User: A methionine at the very tip of the target chain lies at this antibody's site. The target is a cyclic nucleotide-binding domain-containing protein from Hyphomicrobiales.

Target: MTIEKCINEYDASEMIFEEGSTGRELFVVLDGKVDIVKNSGADRTVIVTLGKGEFFGEMAVIDGSARSASAVAAIAGTRVMRINHARFVYLVSQQPAFALMIMDALSKRLRASNAVNFRTAAP

Starting Fv: VH: EVQLVQSGAEVKKPGASVKVSCKASGYSISRSTIHWVRQAPGQGLEWIGYILAVPNIITYRRKFQGRVTMTADTSTSTVYMELSSLRSEDTAVYYCARAITNSSTGEMFVYWGQGTLVTVSS VL: DVQVTQSPSSLSASVGDRVTITCRSSQSVDDDDDDDEISWYLHKPGKAPQLLIYEESKRASGVPDRFSGSGSGTDFTLTISSLQPEDFATYYCQQSNLKSSTFGQGTKVEIK

Predicted structure:
């Protein structure tokens, strides 16, 4: 059962991916919480905390850019589904509702950008 | 403990629809995939498709595309499989199965429902 | 769709026998473009199926080490090194990827 291999469980504070790393994978929080973190020198700033049903890492899968922030499991037992580029293309091609879900999430994120205290035009 | 409890046996006429439920206890249905598999009398196992309730990823075997609909209700931890335009060859025991990988050991677990007999008779 | 064929369709054996069941697929598992895998199941009348082997050769939790899986490409084998009374059942191989899953037709292992 192949899709099940894409589901990983993380301990609290375990890194899912690091800022500046390369990867073309989108992630979905199945259970638990994920912190999106920017490093500023020695300090870490949690920019947003994502819960069940939320996506992250989508920009790298769409445009191939390096990770703009780190993703870290906020609580033990956090489960995340990893969707690599090939699986993402397949899901978009077969399930238009999946593509619309991603577009809706991105649209809401764009509208909310002024409500989230980001310093620059970064992602 | 993880349990998958399916709805009871059904008798249907050709052309009707059937909706089989699969209620999970001991875990959230958003944490893993639910697969549907059937076995017709004297036949082998046949995969129908899967659903991952969050974020609602659904895949059907091509043979069933257009006749099968899978849905999930996370508030009741229940997955549904509806098969329409029933024919006599759709007579089978229908199973739901939960598939999960233990992230610390890498071991695969598959938990099965008890099965639901659907009889289509003309 | 992927076609999966098991051999033999049935066999008779005694407790203690070594049993070998083969599975042949129309699509290679080693194709890097698809995330295909082979699994093996045991099914007894009146009970739900039970996973034995996943990822071609890995035993599922609680499965005795007398069960082993091997093979690559299109040809795969389930071996029971010493058949036990509880092993009389029908066995299925399954090839799965993101798009679909296909079971073989089954191999019934009967007591002699």
């Amino acid at each position: 059962m192949t899709i099940e291999k894409c589901i990983n469980e993380y301990d609290a504070s375990e890194m899912i991916f690091e800022e500046g790393s390369t990867g073309r994978e989108l992630f979905v929080v199945l259970d638990g919480k994920v912190d999106i973190v920017k490093n500023s020198g020695a300090d870490r700033t949690v920019i947003v905390t994502l819960g069940k049903g939320e996506f992250f890492g989508e920009m790298a899968v769409i445009d191939g850019s390096a990770r703009s922030a780190s993703a870290v499991a906020a609580i033990a037992g956090t489960r995340v589904m990893r969707i690599n580029h090939a699986r993402f293309v397949y899901l978009v091609s077969q399930q238009p509702a999946f593509a619309l879900m991603i577009m809706d999430a991105l649209s809401k994120r764009l509208r909310a950008s002024n409500a989230v205290n980001f310093r620059t035009a970064a992602p | 403990e993880v349990q998958l409890v399916q709805s009871g046996a059904e008798v249907k006429k050709p052309g009707a629809s059937v909706k089989v439920s699969c209620k999970a206890s001991g875990y959230s249905i958003s944490r893993s995939t639910i697969h549907w598999v059937r076995q017709a009398p004297g036949q082998g196992l046949e995969w129908i498709g899967y659903i991952l309730a969050v974020p609602n990823i659904i895949t059907y075997r091509r043979k069933f595309q257009g006749r099968v609909t899978m849905t999930a209700d996370t508030s009741t931890s229940t997955v549904y499989m509806e098969l329409s335009s029933l024919r006599s060859e759709d007579t089978a025991v229908y199973y739901c199965a939960r598939a999960i990988t233990n992230s610390s050991t890498g071991e695969m677990f598959v938990y099965w429902g008890q099965g639901t007999l659907v009889t289509v008779s003309s | 769709d992927v076609q999966v064929t098991q051999s033999p369709s049935s066999l008779s054996a005694s407790v203690g026998d070594r049993v070998t069941i083969t599975c042949r697929s129309s699509q290679s598992v080693d194709d890097d473009d698809d995330d295909d895998e082979i699994s093996w199941y045991l099914h007894k009348p009146g009970k739900a199926p039970q996973l034995l082997i996943y990822e071609e050769s890995k035993r599922a939790s609680g499965v005795p080490d007398r069960f082993s899986g091997s093979g690559s490409g299109t040809d795969f084998t389930l071996t029971i090194s010493s058949l036990q009374p509880e092993d009389f059942a029908t066995y299925y191989c399954q090839q799965s990827n993101l798009k679909s899953s296909t079971f073989g037709q089954g191999t019934k292992v009967e007591i002699k």

How should I read the trials?

Reply: Every structure and binding effect here is computed, and none is an experimental result. H: and L: mark the binder's heavy and light chains, each numbered sequentially; unprefixed residues are the target's. Each trial is compared with the parent, the best design so far.

User: What does L:Glu37Asn do?

Reply: L:Glu37 forms a salt bridge with Lys5, rests against Met1 and hydrogen-bonds to the backbone of Met1 and Thr2. The change is predicted to diminish binding greatly. No reliable pose emerges, probably because neutral asparagine cannot balance the lysine's charge.

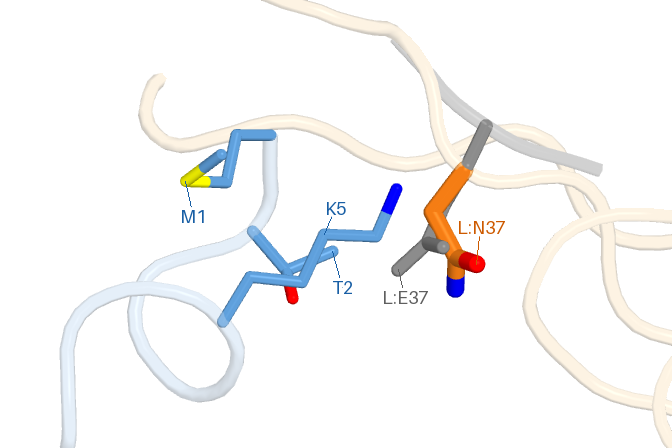
L:Glu37Asn, with the old side chain gray, the new one orange, and target residues Met1, Thr2 and Lys5 blue. In every panel, a dashed line is a polar contact in that particular model; the text goes by what most predictions agree on, which may be fewer bonds.

User: And H:Arg31Tyr with H:Ile100Val?

Reply: H:Arg31 pairs with Asp31 but also lies against the like-charged Arg79, which H:Ile100 touches too. The variant ranks worse. Tyrosine keeps both neighbours without the salt bridge, while valine leaves Arg79 and only grazes Glu4. Either loss could be responsible.

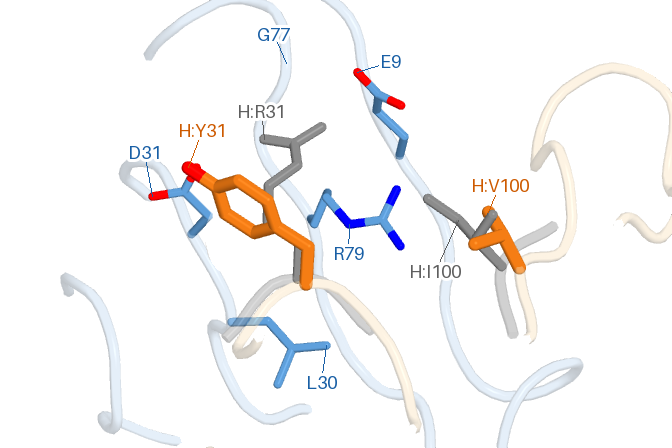
H:Arg31Tyr and H:Ile100Val near Leu30, Asp31 and Arg79.

User: What about H:Ser28Arg with L:Glu55Arg?

Reply: H:Ser28 brushes Lys52, and L:Glu55 forms a salt bridge with Lys5. This pair comes out far behind in the prediction, with no dependable pose. Both changes put positive charge near a target lysine, so repulsion is plausible at either site.

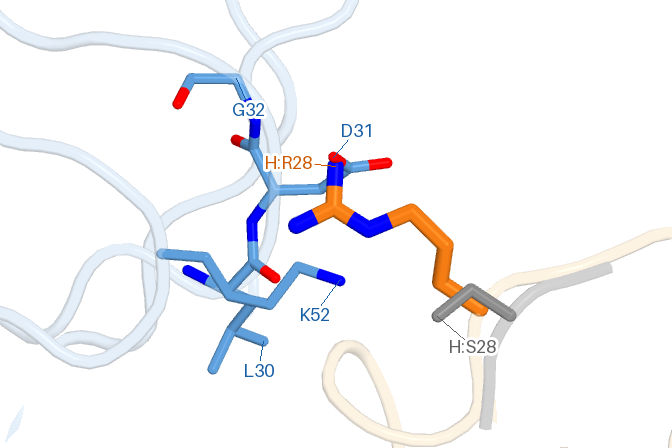
H:Ser28Arg near Asp31 and Lys52, with the variant laid onto the parent's pose.

User: H:Ile100Gln with H:Thr101Gln?

Reply: H:Ile100 leans on Arg79, while H:Thr101 hardly reaches Glu4, Lys5 and Arg79. The pair is predicted to be neutral, so the parent stays. Neither glutamine holds a lasting contact, suggesting that the old side chains contribute little.

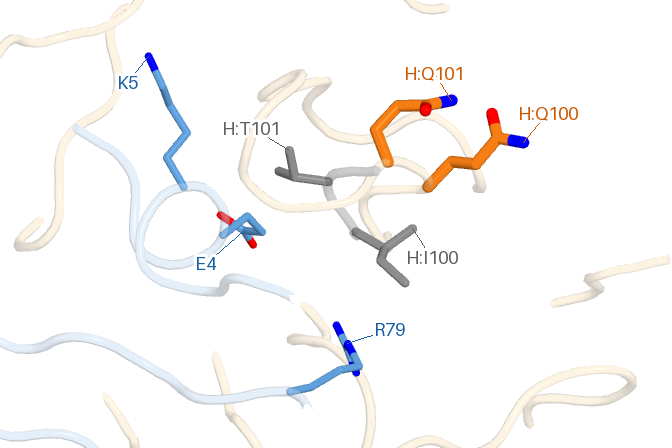
H:Ile100Gln and H:Thr101Gln with Glu4, Lys5 and Arg79.

User: How does H:Pro55Glu fare?

Reply: This CDR-H2 proline sits against Val28, Phe55 and Met101. Glutamate is predicted to be strongly deleterious. Its placement is uncertain, but burying a charge in that hydrophobic patch is likely to be costly.

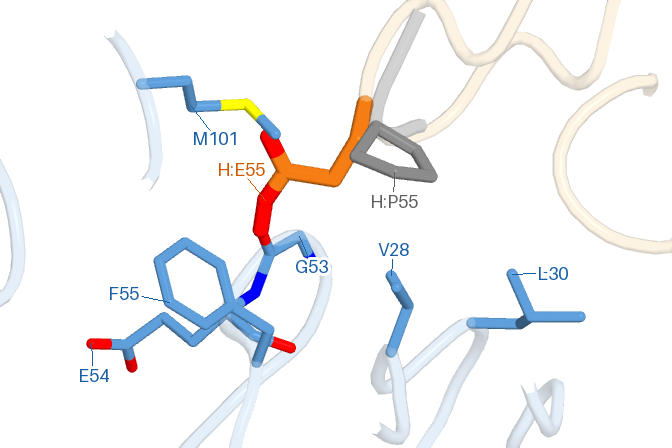
H:Pro55Glu beside Val28, Phe55 and Met101.

User: And H:Thr101Tyr with H:Ser104Lys?

Reply: In CDR-H3, H:Thr101 skims Glu4, Lys5 and Arg79, and H:Ser104 has no stable partner. Together the changes are predicted to boost binding, and this variant becomes the parent. Tyrosine lies against Glu4 and Lys5, while lysine forms salt bridges with Asp11 and Glu14. Both added surface and matched charge may help, though the trial cannot separate them.

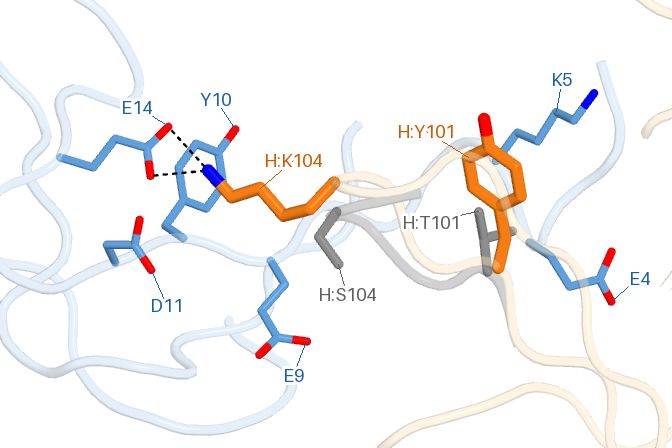
H:Thr101Tyr and H:Ser104Lys with Glu4, Lys5, Asp11 and Glu14.

User: What happens with H:Ile57Val?

Reply: In this parent, H:Ile57 lightly touches Met81, Leu91 and Gln95. The variant is inferior by the score and is set aside. Valine actually settles against Leu91, so the contacts do not explain the result.

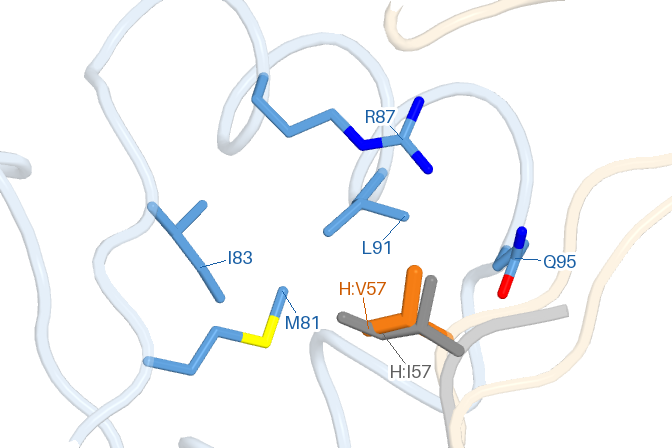
H:Ile57Val near Met81, Leu91 and Gln95.

User: What about H:Pro55Ile?

Reply: The proline now only grazes Phe98 and Met101. Isoleucine comes out ahead in the prediction and is carried forward. It fits against Val28 and Met101, while nearby H:Leu52 and H:Val54 gain contact with Leu30. A larger nonpolar side chain seems to fill the patch that disfavors glutamate.

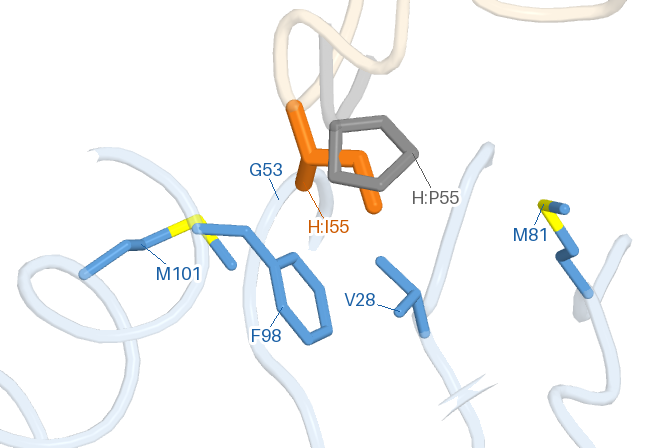
H:Pro55Ile among Val28, Phe98 and Met101.

User: H:Tyr50Trp with H:Ala99Val?

Reply: H:Tyr50 touches Ile3 and hydrogen-bonds to Arg87; H:Ala99 touches Glu4. The variant ranks about level, leaving the parent in place. Tryptophan keeps Ile3 but loses the hydrogen bond, and valine keeps Glu4. The extra bulk apparently adds little.

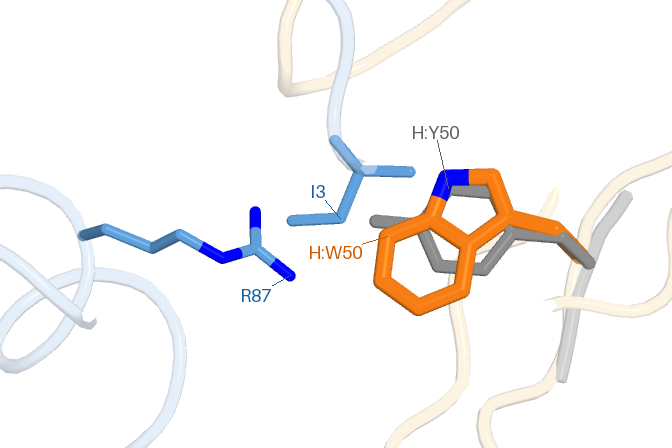
H:Tyr50Trp with Ile3 and Arg87.

User: And H:Met108Ser?

Reply: H:Met108 rests on Glu4. The change is predicted to be neutral and is not kept. Serine makes no persistent target contact, but H:Thr33 now meets Glu4, which may compensate.

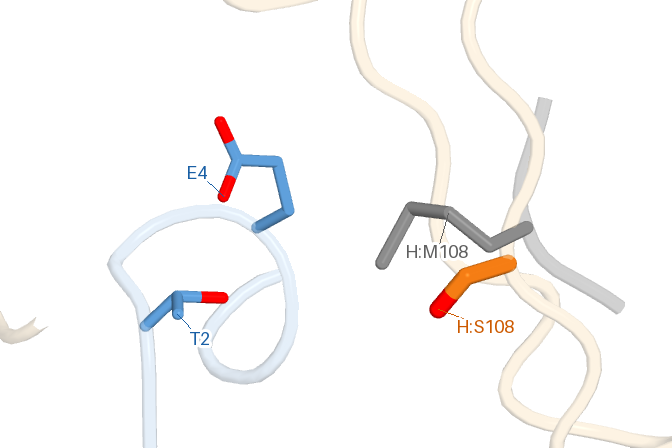
H:Met108Ser near Thr2 and Glu4.

User: What does L:Leu98Phe do?

Reply: This CDR-L3 leucine touches Met1 and Ile3, and its backbone hydrogen-bonds to that of Met1. The variant is superior by the score and becomes the parent. Phenylalanine keeps the backbone bond and nestles among Ile3, Cys6, Met81, Arg87, Tyr90 and Leu91. Its broad ring probably fills this largely nonpolar pocket more completely.

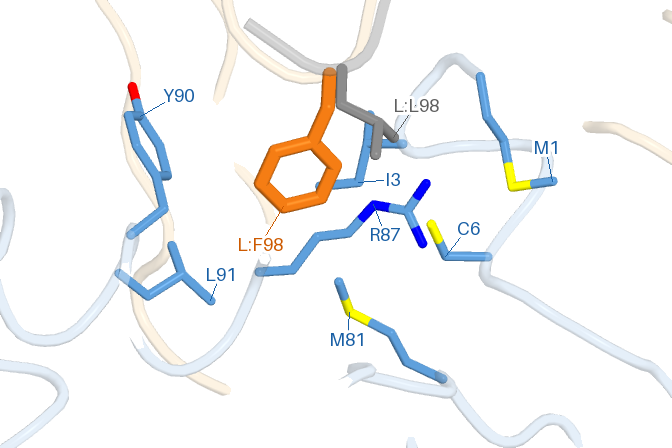
L:Leu98Phe among Ile3, Cys6, Met81, Arg87, Tyr90 and Leu91.

User: How about H:Arg31Ser with H:Ile57Ala?

Reply: H:Arg31 still pairs with Asp31 and crowds Arg79, to which its backbone hydrogen-bonds. H:Ile57 lies against Met81 and Leu91. The pair ranks better, and both changes are kept.

Serine retains the backbone bond and hydrogen-bonds to Asp31, Lys52 and the backbone of Leu30. H:Ser28 and H:Ser30 also gain bonds to Lys52. Alanine keeps Leu91, while H:Ile55 picks up Met81. A small polar residue may suit the mixed charges around Asp31 better than arginine or tyrosine, but neither change is tested alone.

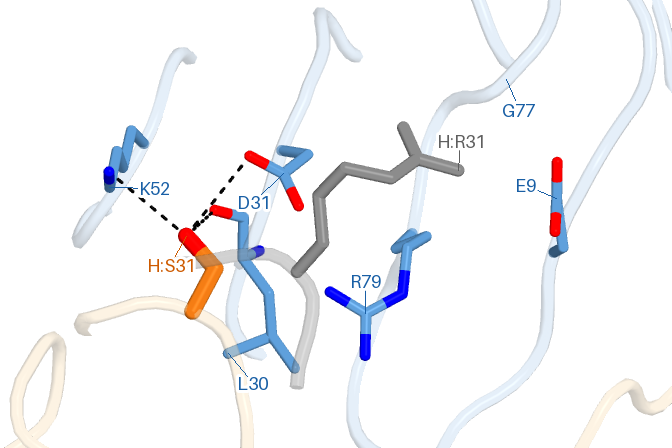
H:Arg31Ser with Leu30, Asp31, Lys52 and Arg79.

User: And L:Glu37Asp?

Reply: L:Glu37 lies against Lys5 in a salt bridge. Predicted binding is about unchanged, so the parent stays. Aspartate keeps the bridge and touches Thr2. Taken with the asparagine result, this suggests that charge matters more than length here.

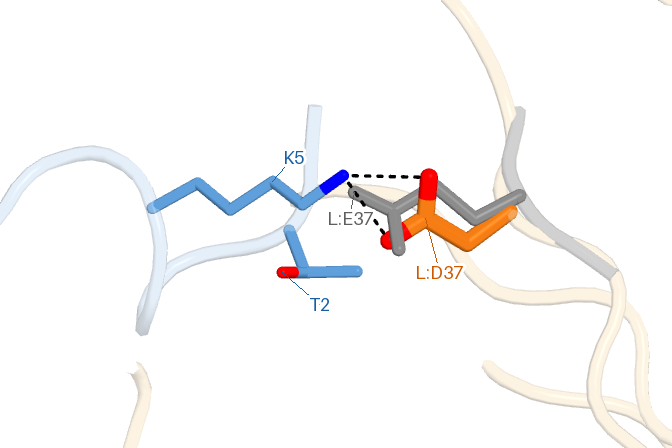
L:Glu37Asp beside Thr2 and Lys5.

User: What about H:Tyr27Asp?

Reply: This CDR-H1 tyrosine scarcely reaches Arg79. The change comes out even in the prediction and is not adopted. Aspartate finds no regular partner, consistent with a peripheral position.

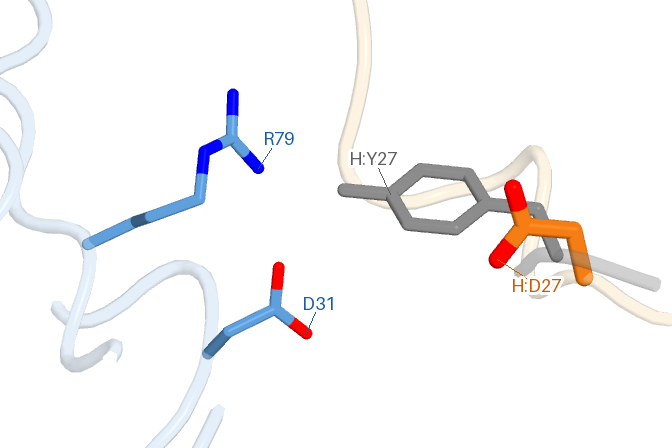
H:Tyr27Asp with Asp31 and Arg79.

User: And L:Phe98Leu?

Reply: L:Phe98 occupies the pocket lined by Ile3, Cys6, Met81, Arg87, Tyr90 and Leu91. Returning to leucine is predicted to diminish binding, so phenylalanine stays. Leucine keeps the Met1 backbone bond and touches Thr2, Ile3 and Arg87, but misses the rest of the pocket, which likely accounts for the drop.

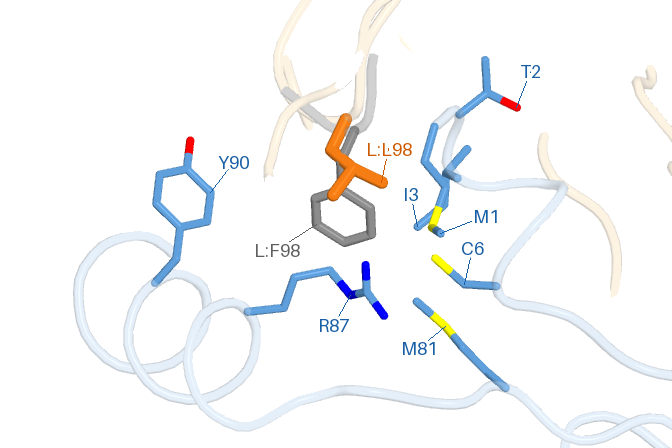
L:Phe98Leu among Ile3, Cys6, Met81, Arg87 and Tyr90.

User: Which design is best overall?

Reply: The one carrying H:Arg31Ser, H:Pro55Ile, H:Ile57Ala, H:Thr101Tyr, H:Ser104Lys and L:Leu98Phe. It ranks far better than the start, and its interface is predicted with confidence.

Sequence: VH: EVQLVQSGAEVKKPGASVKVSCKASGYSISSSTIHWVRQAPGQGLEWIGYILAVINAITYRRKFQGRVTMTADTSTSTVYMELSSLRSEDTAVYYCARAIYNSKTGEMFVYWGQGTLVTVSS VL: DVQVTQSPSSLSASVGDRVTITCRSSQSVDDDDDDDEISWYLHKPGKAPQLLIYEESKRASGVPDRFSGSGSGTDFTLTISSLQPEDFATYYCQQSNFKSSTFGQGTKVEIK

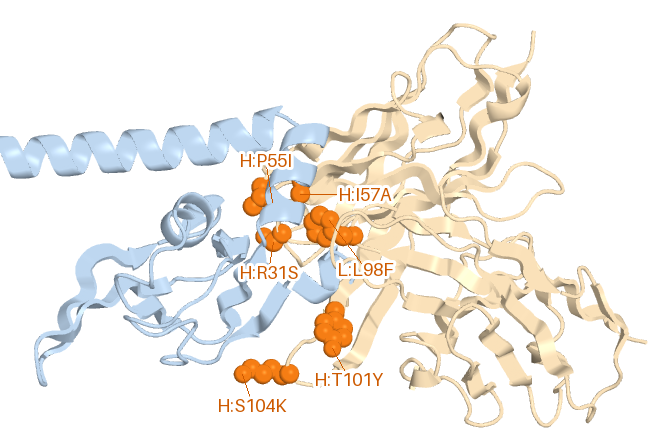
The whole final complex, target pale blue and binder pale orange, with side chains that differ from the start as orange spheres.

User: What does this target want from a binder?

Reply: The predictions favor well-filled hydrophobic sites: an aromatic ring at L:98, between Ile3 and Tyr90, and a branched nonpolar side chain at H:55, against Val28. Single changes support both. They also favor acids around Lys5, with glutamate or aspartate at L:37.

Paired changes give less certain support to glutamate at L:55, tyrosine at H:101 over Glu4 and Lys5, lysine at H:104 facing Asp11 and Glu14, and serine at H:31 together with alanine at H:57. Smaller is not automatically better at H:57, since valine alone ranks worse. Positions H:27, H:50, H:99 and H:108 appear to tolerate the changes tried.

Above all, the predictions argue against removing the negative charge at L:37, burying an acid at H:55, or placing arginines opposite Lys5 and Lys52.